Side-chain choices in a minibinder against an MpsC domain protein

The target is the Na+-translocating membrane potential-generating system MpsC domain-containing protein from Bacteroidota.

Target sequence: MRIEMKLEDIIKAIRRNSLATLLGDQYIELDFDKIIIFAEHSVSTDTEYRFFKSKRGMGELLKEDNISYERLCSLKELSRLIDLFLAKYDKKTDDVLVIEIIDHLDNNKI

Starting binder sequence: MFEGPEGRRVRRIYEKAIRILDRVADEADPEELELLKDVLEQRAETVVRKAPGDAEKAERLFRRAARRFVRRFFRQLGRDAEEALEELR

Structure prediction before any mutation:
């Protein structure tokens, strides 16, 4: 089942250790080390995100069920970036953190 | 999907982006280029649909996406993107 999630919602769930609430029964099936996060159509603050299981040859773009997706980063990397930015920017709100992380990924992708 | 004020503003950027991609299409993997065009089309449709009455927002959101994709595409080809990105201002 696909859960509609904005990046802000995912970040909020990670910060509050509440991914189980966000994902419900699907949380039990997660292999945290193997999850890649993709945006529907484009990485943006207003798009919806989906978790995909990492597979060999998974690139920056994919299409499934006629929906095109753009890769954001792994769930593990997102967690790392949240910790990194919170260490630098005491008391950032979730919506500001979304923008900072997207900008960081834009500037540091290869 | 390019109907109304939102559609007309987004269409202008979409057409520029497609022309830019077509200028370098011979250098690209055809399947990757087609997927990129699909992403652009789906994003354009979505920003128009989700910002009724706010053509400026729809344009801003789509321009940002188009510039991201063009920049990445040119980087993958080993080409300088600056001239192309100026066309998308």
């Amino acid at each position: 089942m696909r859960i509609e999630m904005k990046l802000e919602d995912i970040i909020k769930a990670i910060r509050r250790n509440s991914l189980a609430t966000l994902l419900g029964d699907q949380y039990i099936e997660l292999d945290f080390d193997k999850i890649i996060i993709f945006a529907e159509h484009s990485v943006s603050t207003d798009t919806e995100y989906r978790f995909f299981k990492s597979k060999r040859g998974m690139g920056e773009l994919l299409k499934e069920d006629n929906i095109s997706y753009e890769r954001l980063c792994s769930l593990k990397e997102l967690s790392r970036l949240i910790d990194l930015f919170l260490a630098k920017y005491d008391k950032k709100t979730d919506d500001v953190l979304v923008i900072e992380i997207i900008d960081h990924l834009d500037n540091n992708k290869i | 999907m390019f109907e109304g004020p939102e559609g007309r503003r987004v269409r202008r950027i979409y057409e520029k982006a497609i022309r830019i991609l077509d200028r370098v299409a011979d250098e690209a993997d055809p399947e990757e280029l087609e997927l990129l065009k699909d992403v652009l089309e789906q994003r354009a449709e979505t920003v128009v649909r989700k910002a009724p009455g706010d053509a400026e927002k729809a344009e801003r959101l789509f321009r940002r996406a188009a510039r991201r994709f063009v920049r990445r595409f040119f980087r993958q080809l080993g080409r300088d993107a600056e001239e192309a990105l100026e066309e998308l201002r």

All structures and outcomes here are computed predictions, and none rests on a laboratory measurement.

Round 1. The starting binder is the first template. What does R72I, in its third helix, do?

Result: The variant scores below the template and is dropped. Binder R72 lies against target E70 and forms a salt bridge with it, despite the nearby positive charge of target K109. With isoleucine, the binder cannot be placed reliably, perhaps because a short nonpolar side chain is a poor partner for that carboxylate.

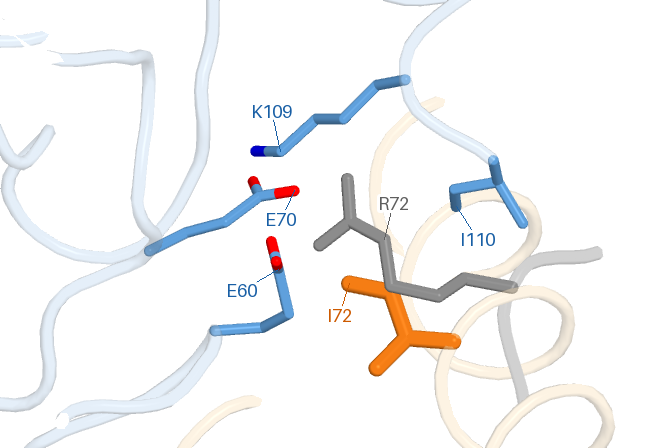
R72I near target E60, E70, K109 and I110, with the old side chain gray, the new one orange and target residues blue. Dashes in these pictures mark polar contacts in a single prediction; the description keeps to bonds found in a majority of the models.

Round 2. How does T46E, in the second helix, affect the design?

Result: The modelled interface improves greatly, and T46E enters the template. Threonine hydrogen-bonds to target H41, whereas glutamate packs against it, close to the like charge of target D46. Binder K50 gains a salt bridge with D46 and a hydrogen bond to its backbone, while binder R43 and R75 each lose a hydrogen bond. The longer side chain and the recruited lysine plausibly outweigh these costs.

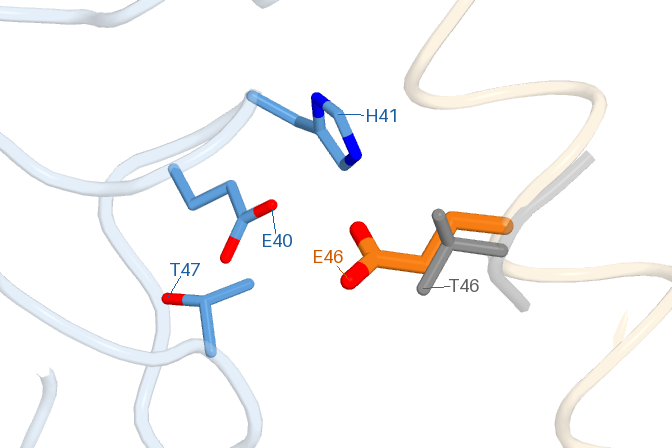
T46E beside target E40, H41 and T47.

Round 3. What follows from A51Y, in the loop after the second helix?

Result: The mutation is expected to enhance affinity and is kept. Alanine has no lasting contact with the target, but tyrosine is long enough to hydrogen-bond to target D46, which probably helps secure this edge. Binder R43 also recovers its hydrogen bond to target S44, and binder R64 and R72 reach target D106 and E60, respectively.

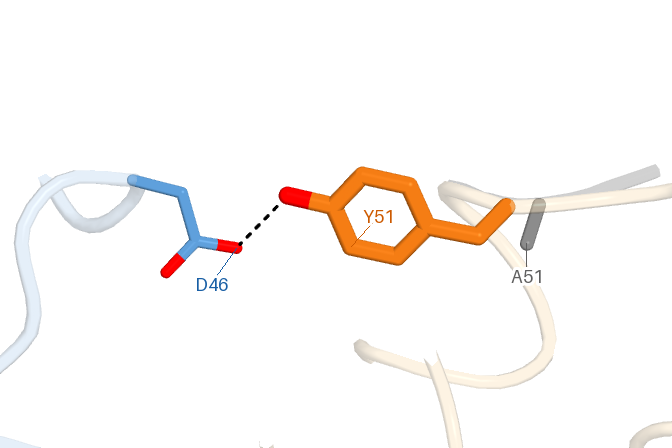
A51Y with target D46.

Round 4. How does L35M/L61V, spanning the second and third helices, compare with the template?

Result: It scores far below, and neither mutation is kept. In the template, binder L35 rests on target L61, while the binder's own L61 only grazes target S44 and D46. The variant yields no dependable model of the complex. Altered hydrophobic fit could be responsible, but the two effects cannot be separated.

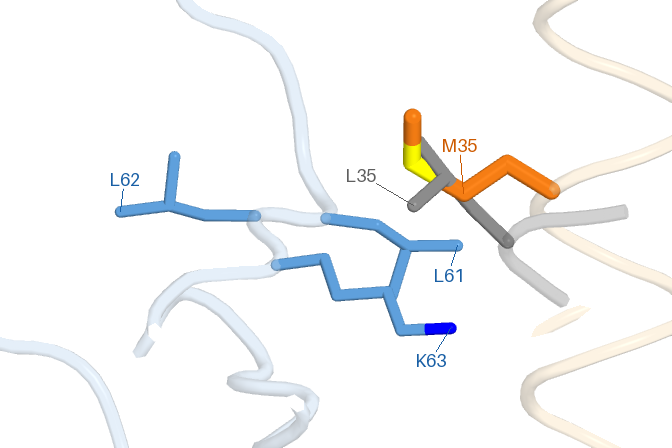
L35M next to target L61, L62 and K63.

Round 5. What happens when the third helix carries F69I?

Result: The modelled interface deteriorates, so the template stands. The phenylalanine ring lies against target S42 and E70, whereas isoleucine merely brushes E70. Binder V39 also loses its packing with target H41, L61 and S68. The β-branched replacement may shift how the neighbouring helix sits, which need not mean that a ring is required here.

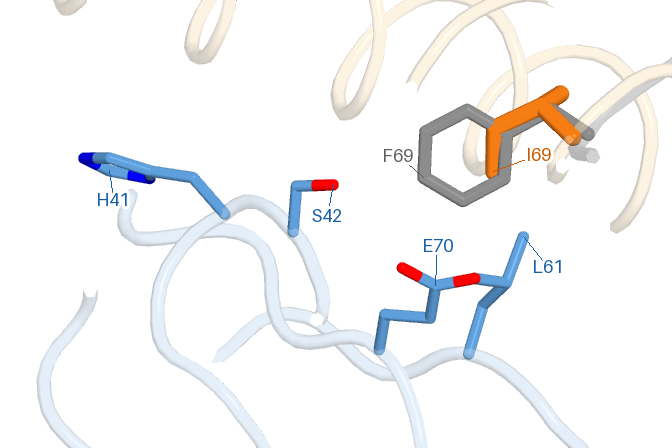
F69I among target H41, S42, L61 and E70.

Round 6. What is the effect of D38A/E46A, both in the second helix?

Result: The pair is expected to reduce affinity sharply and is discarded. Alanine can supply neither the salt bridge from binder D38 to target K63 nor the reach of binder E46 across target H41, and no trustworthy bound arrangement emerges. Either loss, or both, could account for the drop.

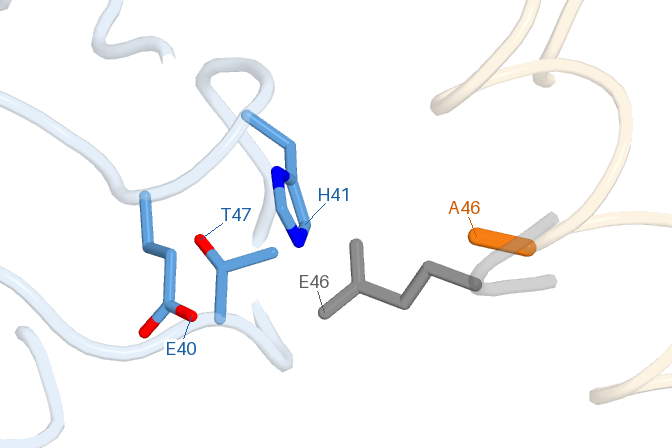
E46A near target E40, H41 and T47.

Round 7. How does the design respond to L35V in the second helix?

Result: It scores far below the template, which keeps its leucine. Valine still contacts target L61, but packing is lost between binder V39 and target H41, and between binder Q42 and target S68. Being shorter and less suited to a helix, valine may seat this segment differently, although the contacts do not fully explain so large a fall.

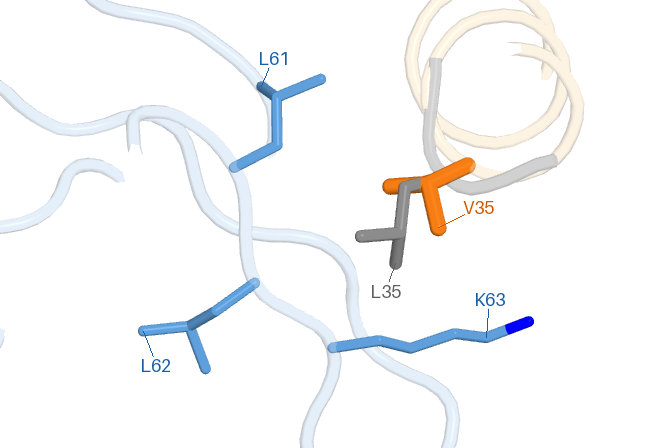
L35V with target L61, L62 and K63.

Round 8. What does F2P do in the binder's N-terminal loop?

Result: The variant scores about level with the template and is not adopted. Neither phenylalanine nor proline makes a persistent contact with the target, and a chain end can presumably accommodate the restricted backbone of proline.

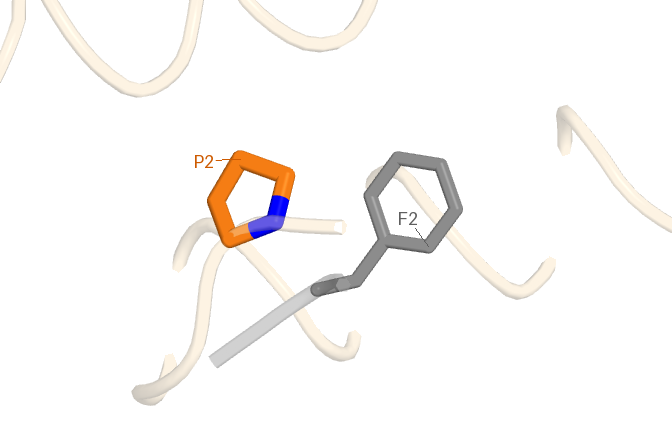
F2P, with no target residue close enough to be drawn.

Round 9. How does R64N, in the third helix, fare?

Result: Predicted affinity is essentially unchanged, and the template stays. Arginine forms salt bridges with target D103 and D106, while asparagine holds no steady contact. These ion pairs appear dispensable, as can happen when water solvates the separated charges about equally well.

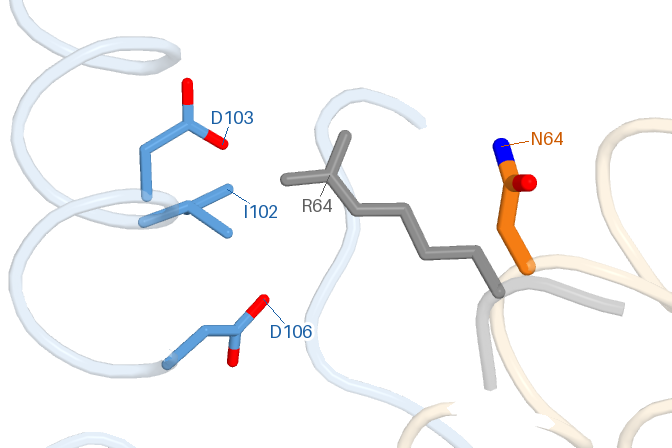
R64N opposite target I102, D103 and D106.

Round 10. What comes of L36Y/F69N, in the second and third helices?

Result: The modelled interface improves, and both mutations join T46E/A51Y in the template. Tyrosine packs against target L61 as leucine does, while asparagine gives up the contacts of phenylalanine with target S42 and E70. Binder R68 and R72 now reach target I110, and R72 hydrogen-bonds to the backbone of target R71 and escapes the like charge of target K109. A smaller residue at 69 may give the arginines room, or tyrosine may cover L61 better, but neither mutation can be credited alone.

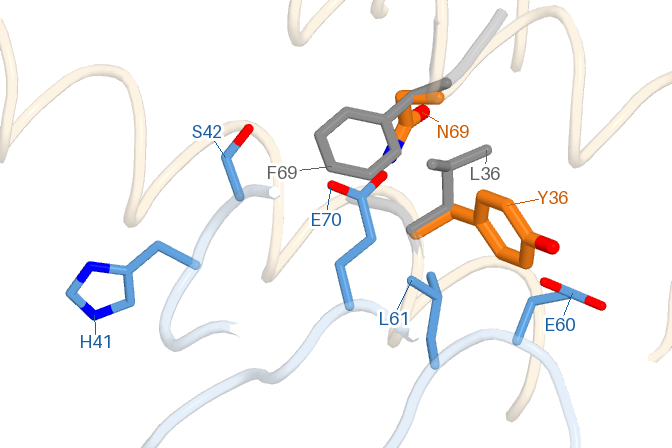
L36Y/F69N with target H41, S42, E60, L61 and E70.

Round 11. What does R43K change in the second helix?

Result: It is expected to reduce affinity, so arginine stays. Lysine preserves the packing with target H41 and S42 and the hydrogen bond to target S44, but loses the salt bridge to target D46. Binder E46 also slips off H41 and sits near the like charge of D46. The longer, forked arginine side chain seems better able to serve S44 and D46 together.

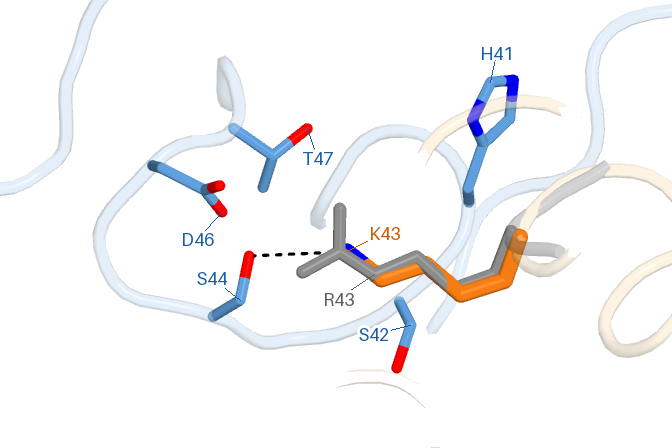
R43K beside target H41, S42, S44 and D46.

Round 12. Where does A65Y, in the third helix, rank?

Result: It scores far below the template and is set aside. Alanine only just meets target S42, and with tyrosine the binder has no reliable placement. A likely reading is that the gap is too narrow for an aromatic ring, since light contact does not imply spare room.

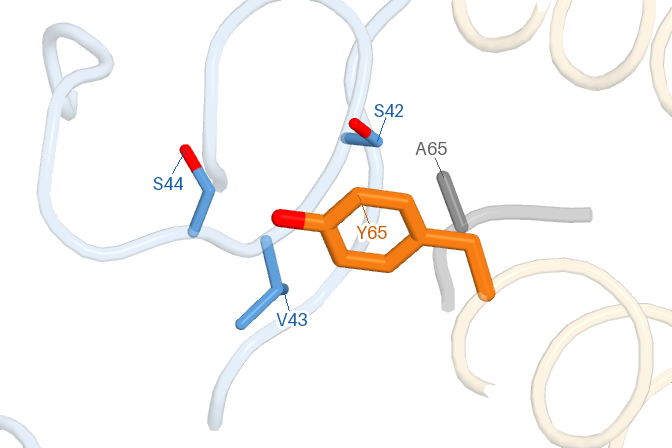
A65Y facing target S42, V43 and S44.

Round 13. How does Y36A/R72F, across the second and third helices, affect the complex?

Result: The modelled interface deteriorates, and the template is retained. Alanine keeps only a trace of the tyrosine's contact with target L61. Phenylalanine skims target E60, giving up the arginine's salt bridges to target E60 and E70 and its contacts with target R71 and I110. Together with R72I, this suggests that nonpolar residues suit position 72 poorly, though Y36A may contribute.

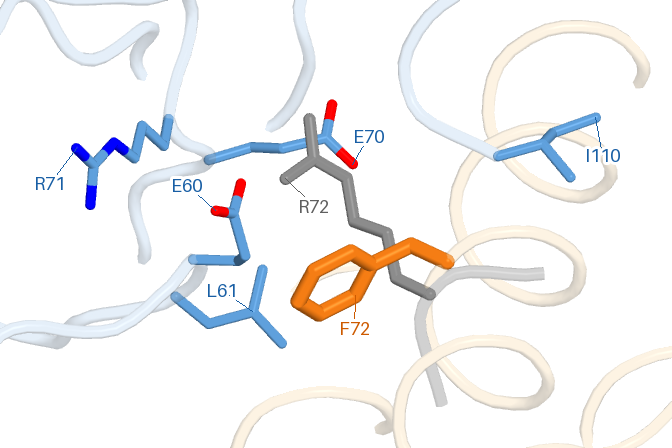
R72F near target E60, E70, R71 and I110.

Round 14. What is predicted for D26G/E46Q, in the first and second helices?

Result: The pair scores roughly level with the template and is not carried forward. Binder position 26 has no regular target contact with either residue. Glutamine at 46 still packs against target H41 but lacks the hydrogen bond that glutamate makes to it in this template, while binder Q42 gains one to target S68. Length may therefore matter more than charge at 46.

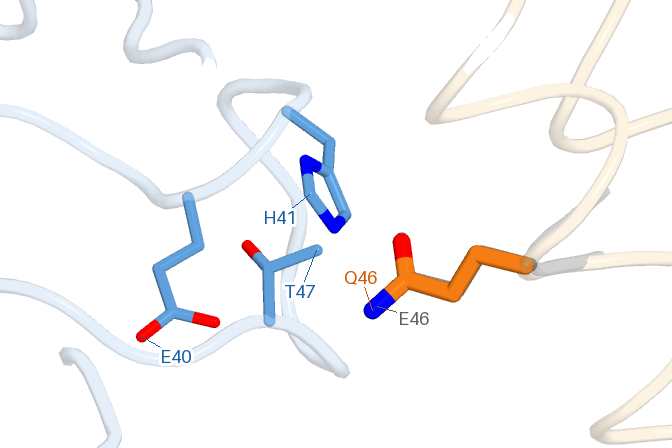
E46Q alongside target E40, H41 and T47.

Round 15. What does R64N do now that the template includes L36Y/F69N?

Result: The modelled interface holds about steady, and the template stays. The salt bridges to target D103 and D106 vanish again, amid other shifts that include binder R72 losing its bridge to target E70. A neutral outcome in two backgrounds strengthens the inference that binder R64 contributes little.

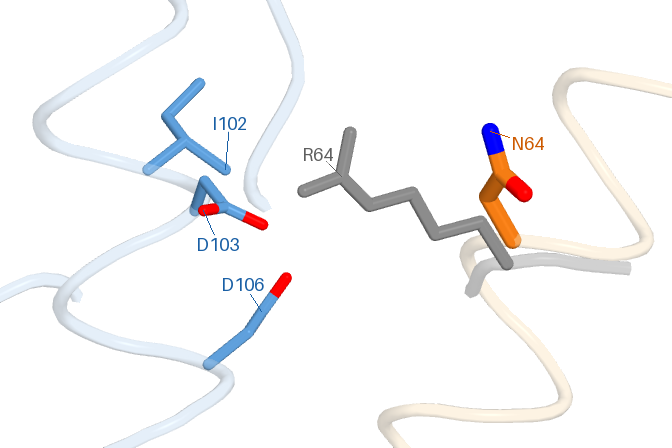
R64N with target I102, D103 and D106.

Round 16. How does E46Q/R67M, in the second and third helices, compare?

Result: Expected affinity is about the same, and neither mutation is adopted. Glutamine again keeps the packing against target H41 without the hydrogen bond, and binder position 67 engages the target with neither arginine nor methionine. This supports the idea that position 46 works mainly through its shape.

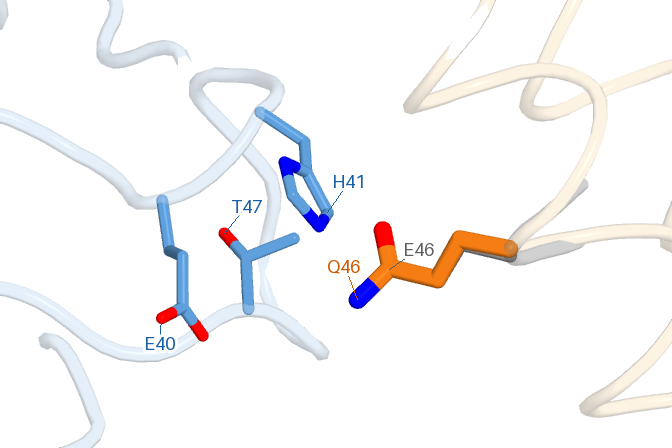
E46Q near target E40, H41 and T47.

Round 17. What happens with R68L/R75P, both in the third helix?

Result: The variant scores below the template and is dropped. Binder R68 forms salt bridges with target E70 and D106 and hydrogen bonds with target S42 and the V43 backbone, whereas leucine simply rests against D106. Proline loses the hydrogen bonds of binder R75 to the backbone of target K109 and I110, and may also distort the helix. Each mutation's share is unknown.

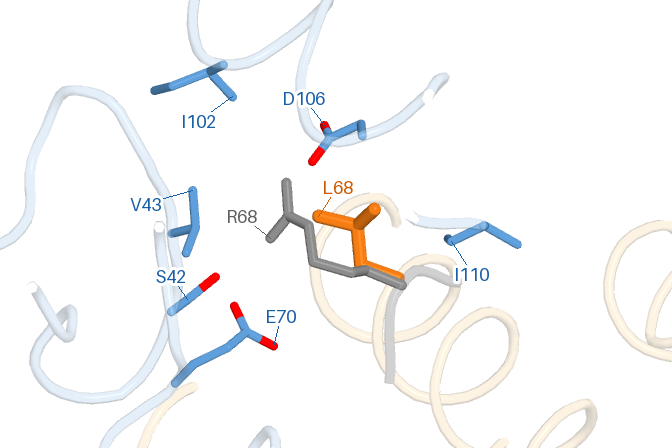
R68L among target S42, V43, E70, D106 and I110.

The best design overall is the template from round 10, carrying L36Y/T46E/A51Y/F69N. It scores far above the start, and its interface is predicted with confidence.

Final binder sequence: MFEGPEGRRVRRIYEKAIRILDRVADEADPEELELYKDVLEQRAEEVVRKYPGDAEKAERLFRRAARRNVRRFFRQLGRDAEEALEELR

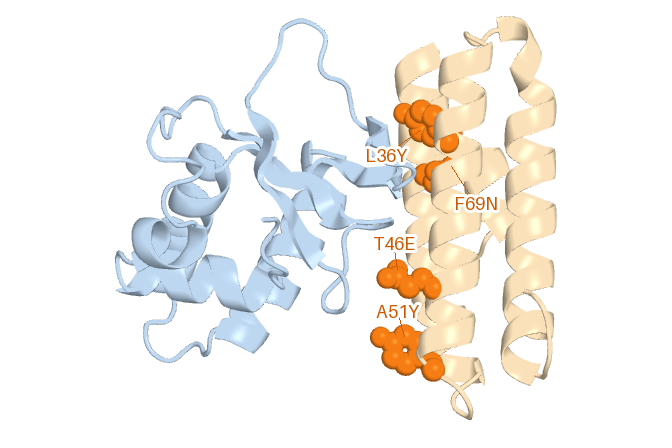
The final complex, with the target pale blue, the binder pale orange and side chains that differ from the start as orange spheres.

The predictions favor a binder that meets this target with two helices. On the second helix, leucine at 35 and a large side chain at 36 cover target L61 alongside binder V39, while binder D38 pairs with target K63 and binder Q42 hydrogen-bonds to target H41. Further along, the preference is for a long polar residue at 46, glutamate or glutamine, against H41, and for binder R43, K50 and the loop residue Y51 around target D46.

On the third helix, the models favor arginines at 68 and 72 for the acidic target residues E60, E70 and D106, with binder R75 reaching the backbone at the target's C-terminal end. Asparagine at 69 is supported only together with tyrosine at 36. Binder positions 2, 26, 64 and 67 tolerate the substitutions tried. The predictions disfavor valine at 35, lysine at 43, bulk at 65, isoleucine at 69 and nonpolar residues at 72, as well as the combinations L35M/L61V, D38A/E46A and R68L/R75P.